# A Minibinder on the Helical Face of an Immunity Protein

A surface that mixes charged and nonpolar side chains poses a problem of balance. Covering its nonpolar parts releases water favorably, but stripping water from a nearby carboxylate costs energy unless a new partner takes its place. The target here, an Immunity protein 30 domain-containing protein from Bacillaceae, has such a surface, with acidic and aromatic residues spread over several helices and their loops.

Target sequence: MIDNFRDFILEGKYYEAKQYAKNLSIDELDGELTEIAFNQPSISIYTFVISLIVEEEKIELHEIAFDMLVNPLCHIEGAYHSSLYHARRCIDLADQSMIAEYLSHLLFLHDVPDKVVSKTEAIATANKILEMDPNSEIAKEFIERH

Starting minibinder, 94 residues: SKNFNEENETPEELAELEEERARRAKKHARKLVWVVGYGKKLIRQYAKNPAKQKLLDERLKSIKALMALLNVKAKDFDEIMDSFERLAERVRKQ

Predicted structure:
């Protein structure tokens, strides 16, 4: 039942949660997990996403994990460092049309208080983004600040 | 720069790229709603708590950076940040 999905995840009953998740598109799954994470931020929600990645590594699942770690779960120690792992996997898995967008996640990870991406790597990344998309506002603004 | 023969895929491939770009913009817009709501929730929860002001400031700074990643336009960005400041002032005056 749809009303049990949240409880299954929060209680670590992932087999049951996966039976519900099989019927969701990736966008629906993203929305449902995001809502749960904002209402009741728990590491169990992130671990559920990891359990899906272990079964089949999809770039969209890494995006969901990244988004969750940098926003509703960002108070958990190590969240920004863990999100770096997911950002790098997105870059590695992306086709050419999406690489610049995923590289922009590394600029964000320099801007967070923990600065998990070094200034040197972030500047190199911003220049790489501009080679691929000269109109990138996030990369242009990054270079202007640094 | 990209050359013409690498960028000029078939009409079907160009349509797929445009659809993916639209899908991502729609996804970013949905995520922005949650990001702004979360920022307001943090302000309501912590703005009056002296012990939590550093935490609140750090979280709002991260939200600011996240809005940039979601391609929030400069005008909307300023309006959202102004709304956070006004909410914090109202909460502190209660």
């Amino acid at each position: 039942m749809i009303d049990n999905f949240r409880d299954f995840i929060l209680e670590g009953k992932y087999y049951e949660a996966k039976q519900y998740a099989k019927n969701l598109s990736i966008d629906e799954l993203d929305g449902e997990l995001t809502e749960i994470a904002f209402n009741q931020p728990s590491i169990s929600i992130y671990t559920f996403v990891i359990s899906l990645i272990v079964e089949e590594e999809k770039i969209e699942l890494h995006e969901i994990a990244f988004d969750m770690l940098v926003n509703p779960l960002c108070h958990i120690e190590g969240a920004y460092h863990s999100s770096l792992y997911h950002a790098r996997r997105c870059i590695d898995l992306a086709d050419q049309s999406m690489i610049a967008e995923y590289l922009s996640h590394l600029l964000f990870l320099h801007d967070v208080p923990d600065k998990v991406v070094s200034k040197t790597e972030a500047i190199a990344t911003a220049n790489k983004i501009l080679e691929m998309d000269p109109n990138s506002e996030i990369a242009k603004e990054f270079i202007e600040r640094h | 720069s990209k050359n013409f023969n690498e960028e000029n895929e078939t009409p079907e491939e160009l349509a797929e790229l445009e659809e993916e770009r639209a899908r991502r913009a729609k996804k970013h817009a949905r995520k922005l709603v949650w990001v702004v709501g979360y920022g307001k929730k943090l302000i309501r929860q912590y703005a009056k708590n002296p012990a939590k002001q550093k935490l609140l400031d750090e979280r709002l700074k991260s939200i600011k950076a996240l809005m940039a990643l979601l391609n929030v336009k400069a005008k909307d960005f300023d309006e959202i940040m102004d709304s956070f400041e006004r909410l914090a002032e109202r909460v502190r005056k209660q």

All structures and binding effects here are computed predictions, with no experiment behind them.

In the starting design, binder helix 1 presents R24, K27, R30 and K31 to target carboxylates, and W34 and Y38 to the area around target F38. Binder helix 2 sets A65, L66 and L69 against target F108. Each mutant is made from the running best and ranked against it.

## Helix 1 along the target's acidic and aromatic residues

R30F+W34Y pushes predicted binding upward. On binder helix 1, R30 gives up a salt bridge with target D27, and F30 lies against target G31 and T34, where glycine's lack of a side chain plausibly leaves room for a ring. Y34 keeps the tryptophan's packing against target T34, E35 and F38 and adds a hydrogen bond to E35. Neither change can be credited alone, and both enter the running best.

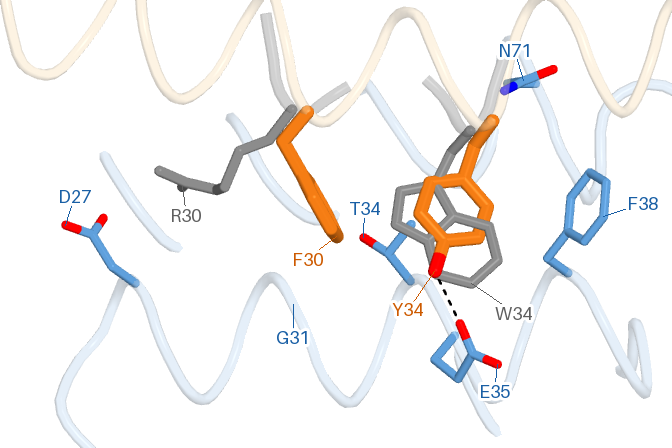
R30F+W34Y beside target D27, G31, T34, E35 and F38, with old side chains in gray, new ones in orange and target residues in blue. Dashes in these pictures mark polar contacts in a single prediction; the text goes by what most predictions agree on, which may be fewer bonds.

The K27N mutant shows greatly reduced predicted binding. Binder K27 forms a salt bridge with target E63, whereas the shorter, neutral asparagine only grazes target D30. The hydrogen bond from binder Y34 to target E35 also disappears. The position appears to need lysine's charge, its reach or both, and K27 stays.

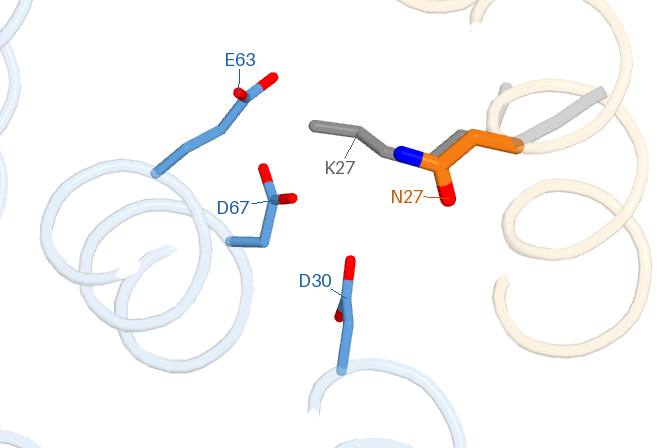
K27N with target D30, E63 and D67.

As for Y38L, it sharply weakens predicted affinity. Binder Y38 spans target F38 and C74, while leucine rests only on target N71, and hydrogen bonds from binder Y34 and R59 are lost. A short, branched side chain probably cannot cover the same stretch as the ring, and the tyrosine is kept.

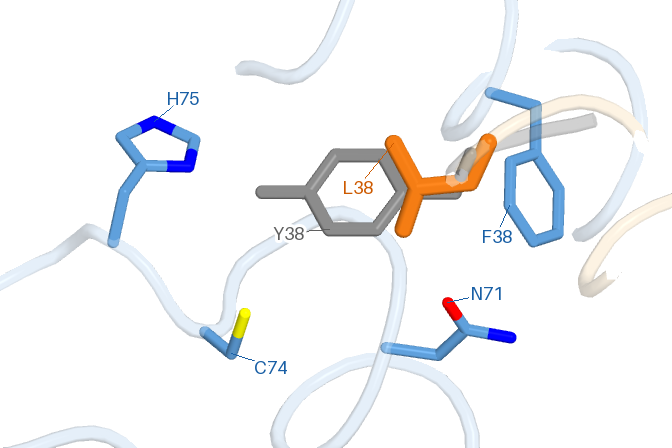
Y38L among target F38, N71, C74 and H75.

With Y34K, the modelled complex seems far more loosely bound. The binder's new lysine forms a salt bridge with target E35 and still meets F38, but it no longer covers T34. An exposed ion pair competes with water, which may be why it fails to repay the loss of a ring. The change is dropped.

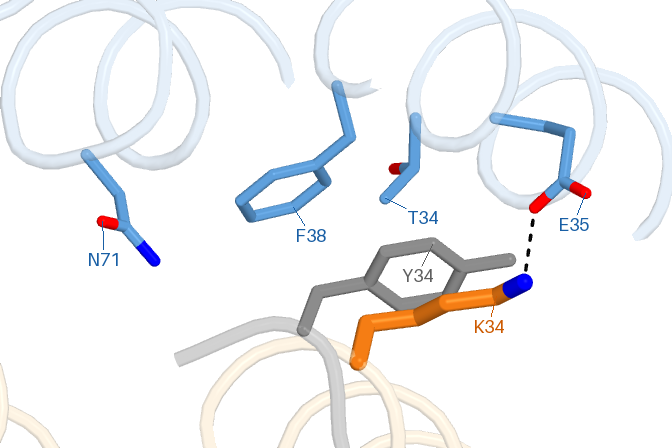
Y34K facing target T34, E35, F38 and N71.

With F30K installed, the design is expected to be an inferior binder. Binder F30 covers target G31 and T34, but lysine finds no lasting partner, not even the target D27 that arginine reaches in the starting design. Positive charge alone seems insufficient here, and F30 remains.

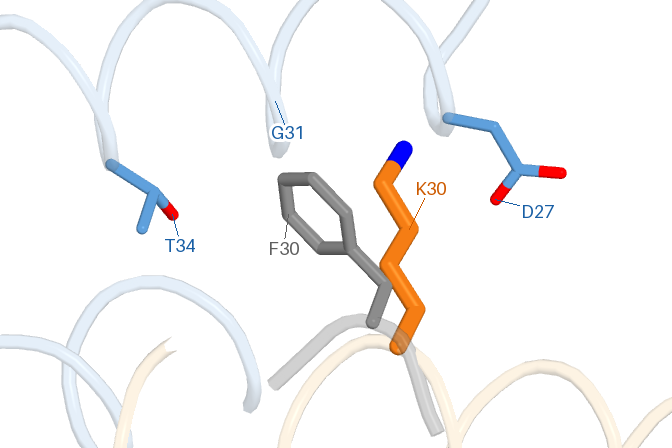
F30K near target D27, G31 and T34.

## Helix 2 beside target F66 and H105

L69V pushes predicted binding steeply downward. Binder L69 nestles among target F66, S104, H105 and F108, and valine retains only F108. Valine is also nonpolar, but it is shorter and branches next to the backbone, which suits a helix less well. Lost reach is the likeliest explanation, and leucine is retained.

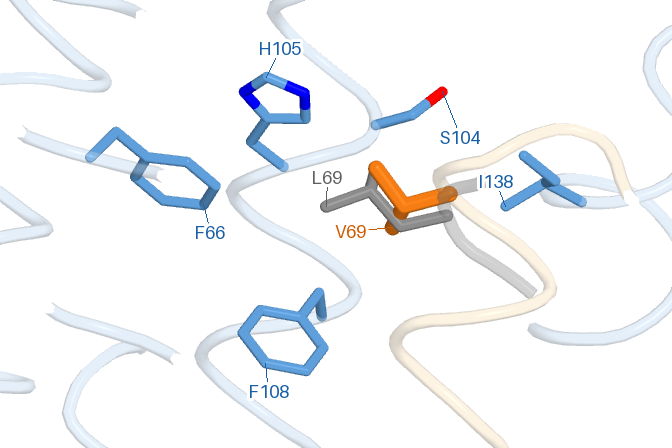
L69V with target F66, S104, H105, F108 and I138.

## The target helix bearing G31, T34 and F38

The S1M+Y34F mutant shows much poorer predicted binding. In the running best, binder S1 has no steady target contact, while Y34 packs against target T34, E35 and F38 and hydrogen-bonds to E35. The mutant cannot be placed reliably on the target, so its contacts are unknown. The missing hydroxyl is a reasonable suspect, but its effect cannot be separated from that of S1M. Neither change is kept.

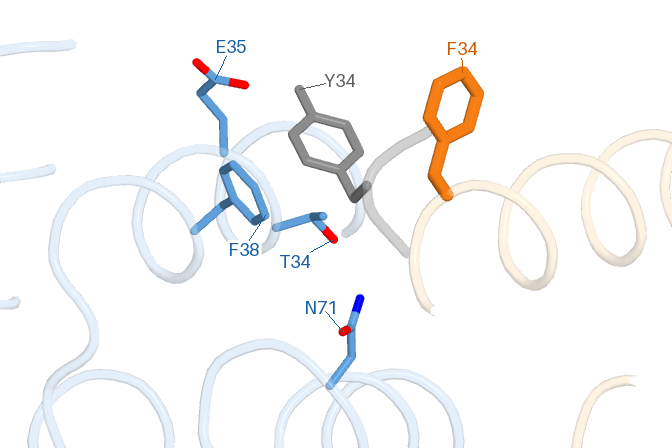
Y34F, with the mutant laid onto the earlier design's pose, beside target T34, E35, F38 and N71.

As for Y34S+A68M, the pair greatly weakens predicted affinity. Binder S34 touches only target F38, giving up the tyrosine's contacts with T34 and E35. On binder helix 2, M68 meets target E141 where alanine meets I138. Loss of the ring would fit the Y34K result, although the methionine may also contribute. Both changes are set aside.

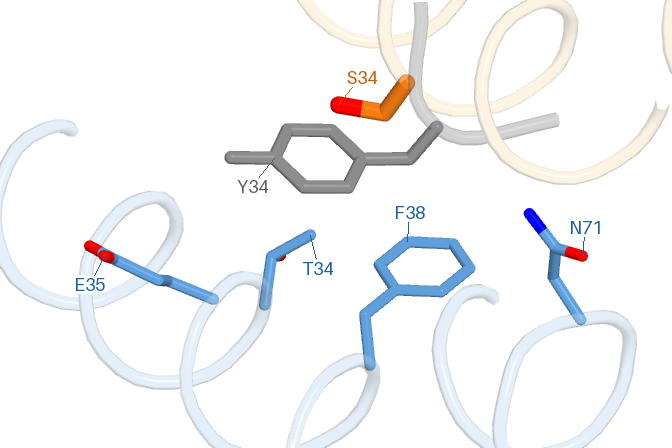
Y34S opposite target T34, E35, F38 and N71.

With Y34H, the computed complex seems more loosely bound. The binder's histidine still packs against target T34, E35 and F38, but it lacks the hydrogen bond to E35. The drop is smaller than with lysine, suggesting that a ring does part of the job and a well-placed hydroxyl adds to it. Y34 stays.

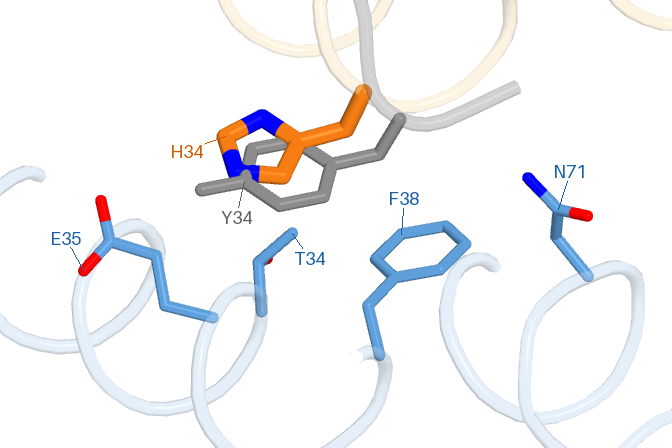
Y34H alongside target T34, E35, F38 and N71.

With R23K+F30V installed, the design is predicted to be a far inferior binder. Binder position 23 only brushes target D27 with either side chain. V30 loses the phenylalanine's hold on target G31 and T34, and binder R24 loses a salt bridge with target E63. Valine may be too short to cross the gap, though R23K cannot be ruled out as a cause. The running best is unchanged.

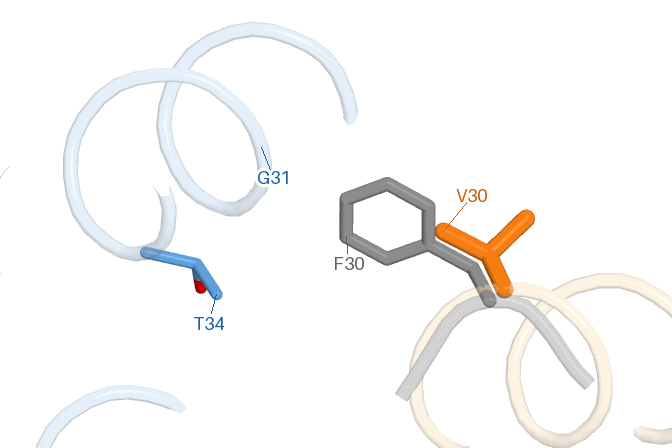
F30V across from target G31 and T34.

## Helix 2 beside target V70 and N71

L66S pushes predicted binding far downward. Binder L66 fits against target V70, N71 and F108, and serine exchanges all that packing for a hydrogen bond to N71. Since both partners could bond to water instead, the new interaction probably returns little for the nonpolar surface left uncovered. L66 is kept.

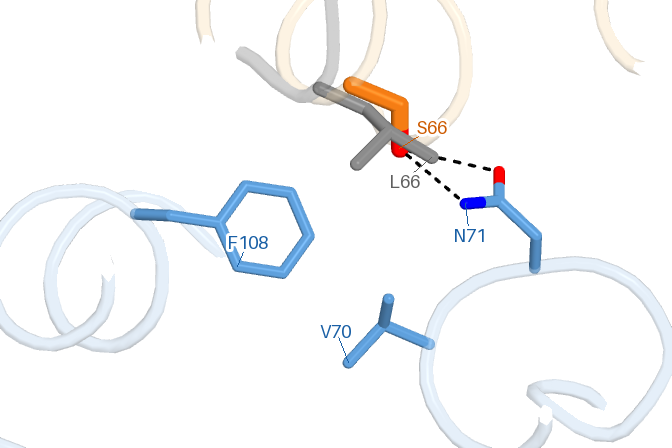
L66S with target V70, N71 and F108.

## The binder's N-terminal loop

The E9L mutant shows improved predicted binding. Neither glutamate nor leucine at this binder loop position makes a steady target contact, so direct contacts do not explain the gain. Nearby, binder F4 gains packing against target Q96. The loop may settle differently, or removing a negative charge may ease repulsion from the acidic target. E9L joins the running best.

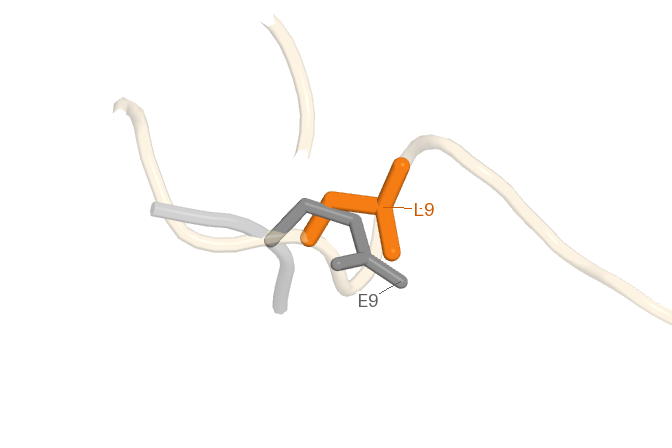
E9L in the binder's loop, with no target residue close enough to be drawn.

As for N3R, it leaves predicted affinity about as it is. Binder N3 rests on target E131 and hydrogen-bonds to its backbone, whereas arginine only skims that residue. Binder R24 also loses packing with target E101 and a hydrogen bond to Y102. These contacts appear dispensable or are offset in some way. The running best keeps N3.

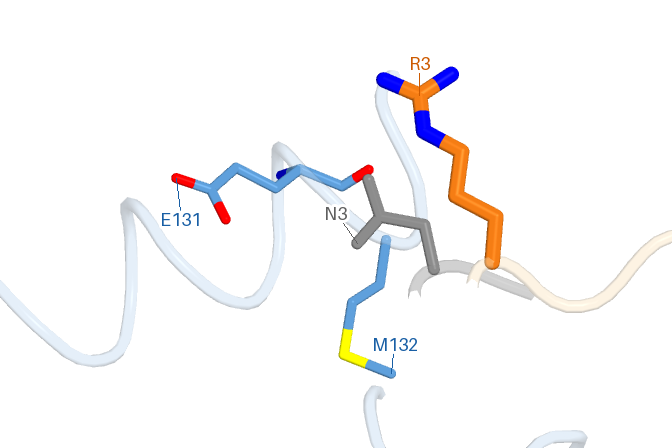
N3R near target E131 and M132.

## Helix 1 near target F38 and the P72 loop

With K41I, the modelled complex seems more loosely bound. Binder K41 donates a hydrogen bond to the backbone of target F38, which an isoleucine side chain cannot do, and I41 has no persistent contact. Binder Y38 also loses its packing against target P72. A long donor may help secure this part of the helix, and K41 remains.

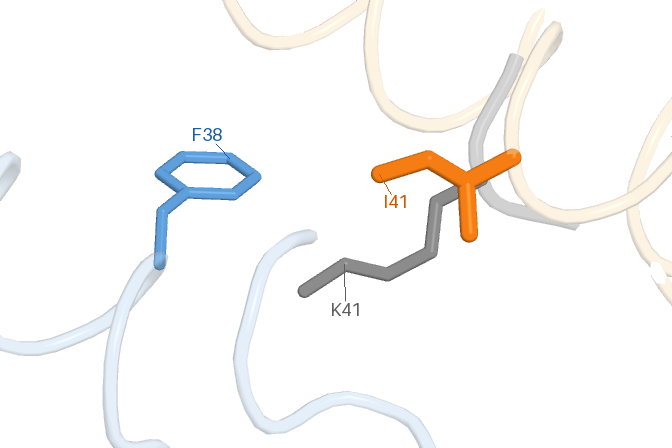
K41I next to target F38.

With F4M+Y38E installed, the design is expected to be an inferior binder. In the binder's loop, position 4 trades target Q96 and S97 for P134. Binder Y38, which in this running best lies on target N71, P72 and C74, becomes a glutamate touching only target F38, and K41 loses its hydrogen bond. The result agrees with a preference for a ring at binder position 38, but either change could be responsible. Neither is carried forward.

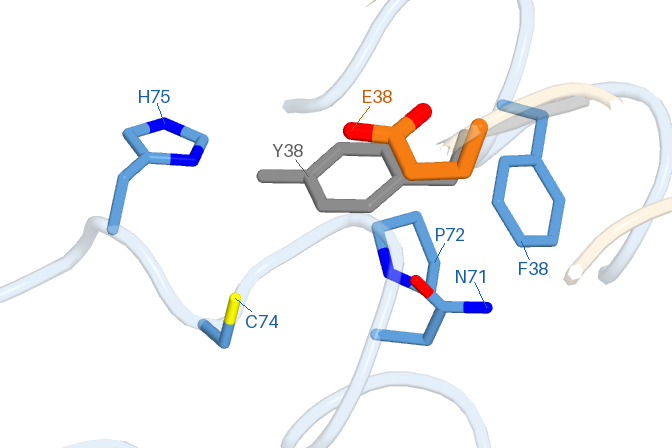
Y38E among target F38, N71, P72, C74 and H75.

## The flanks at target E141 and G31

F77R pushes predicted binding upward. On binder helix 3, F77 has no steady target contact, while arginine reaches target E141 to form a salt bridge. Binder K73, in the preceding loop, also pairs with target E137. Binder K27 loses a salt bridge with target D67, and K31 and R59 lose some packing, but the new charge pairing apparently outweighs this. F77R enters the running best.

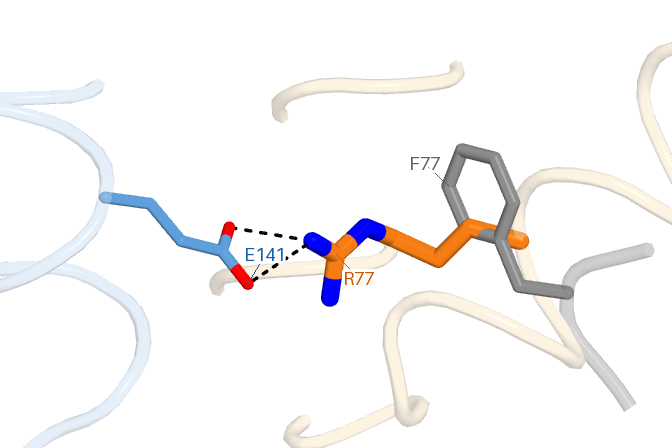
F77R with target E141.

The F30L mutant shows essentially unchanged predicted binding. Binder F30 covers target G31 and T34, whereas leucine only lightly touches G31, and binder K31 gains packing against target D67. The contacts do not fully explain this tolerance. Set beside the lysine and valine mutants, it suggests that a nonpolar side chain of sufficient length can serve without being aromatic. F30 is retained.

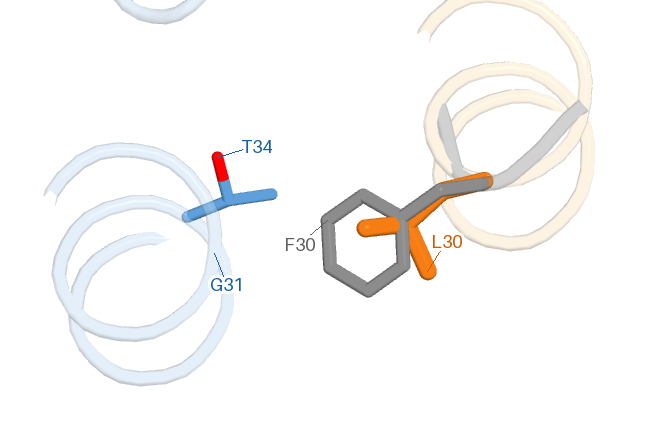
F30L beside target G31 and T34.

## The interface as a whole

The best design overall carries E9L+R30F+W34Y+F77R. It ranks far above the start in predicted binding, and its interface is modelled with confidence.

Final sequence: SKNFNEENLTPEELAELEEERARRAKKHAFKLVYVVGYGKKLIRQYAKNPAKQKLLDERLKSIKALMALLNVKAKDRDEIMDSFERLAERVRKQ

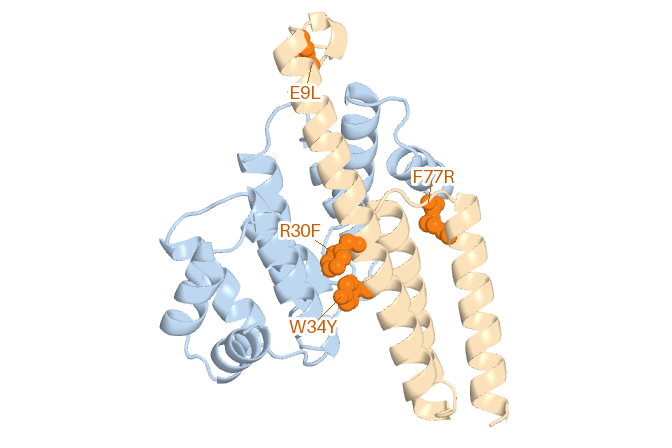
The whole final complex, with the target in pale blue, the binder in pale orange and side chains that differ from the start as orange spheres.

The predictions favor a binder that packs broadly across this target with two helices. On binder helix 1, they prefer tyrosine at 34, covering target T34 and F38 while hydrogen-bonding to E35, and tyrosine at 38 against the target's P72 loop. Binder position 30 suits phenylalanine or leucine near target G31. On helix 2, the leucines at 66 and 69 supply the nonpolar reach to pack around target F108.

Around this packing, the predictions favor long, basic side chains with definite partners: binder K27 with target E63, K41 with the backbone of target F38, and R77 with target E141. They also prefer leucine to glutamate at binder position 9, for reasons that remain uncertain. They disfavor shortening the packing residues, adding a charge that finds no partner, and trading a well-fitted ring or leucine for a salt bridge or hydrogen bond that leaves the target's surface uncovered.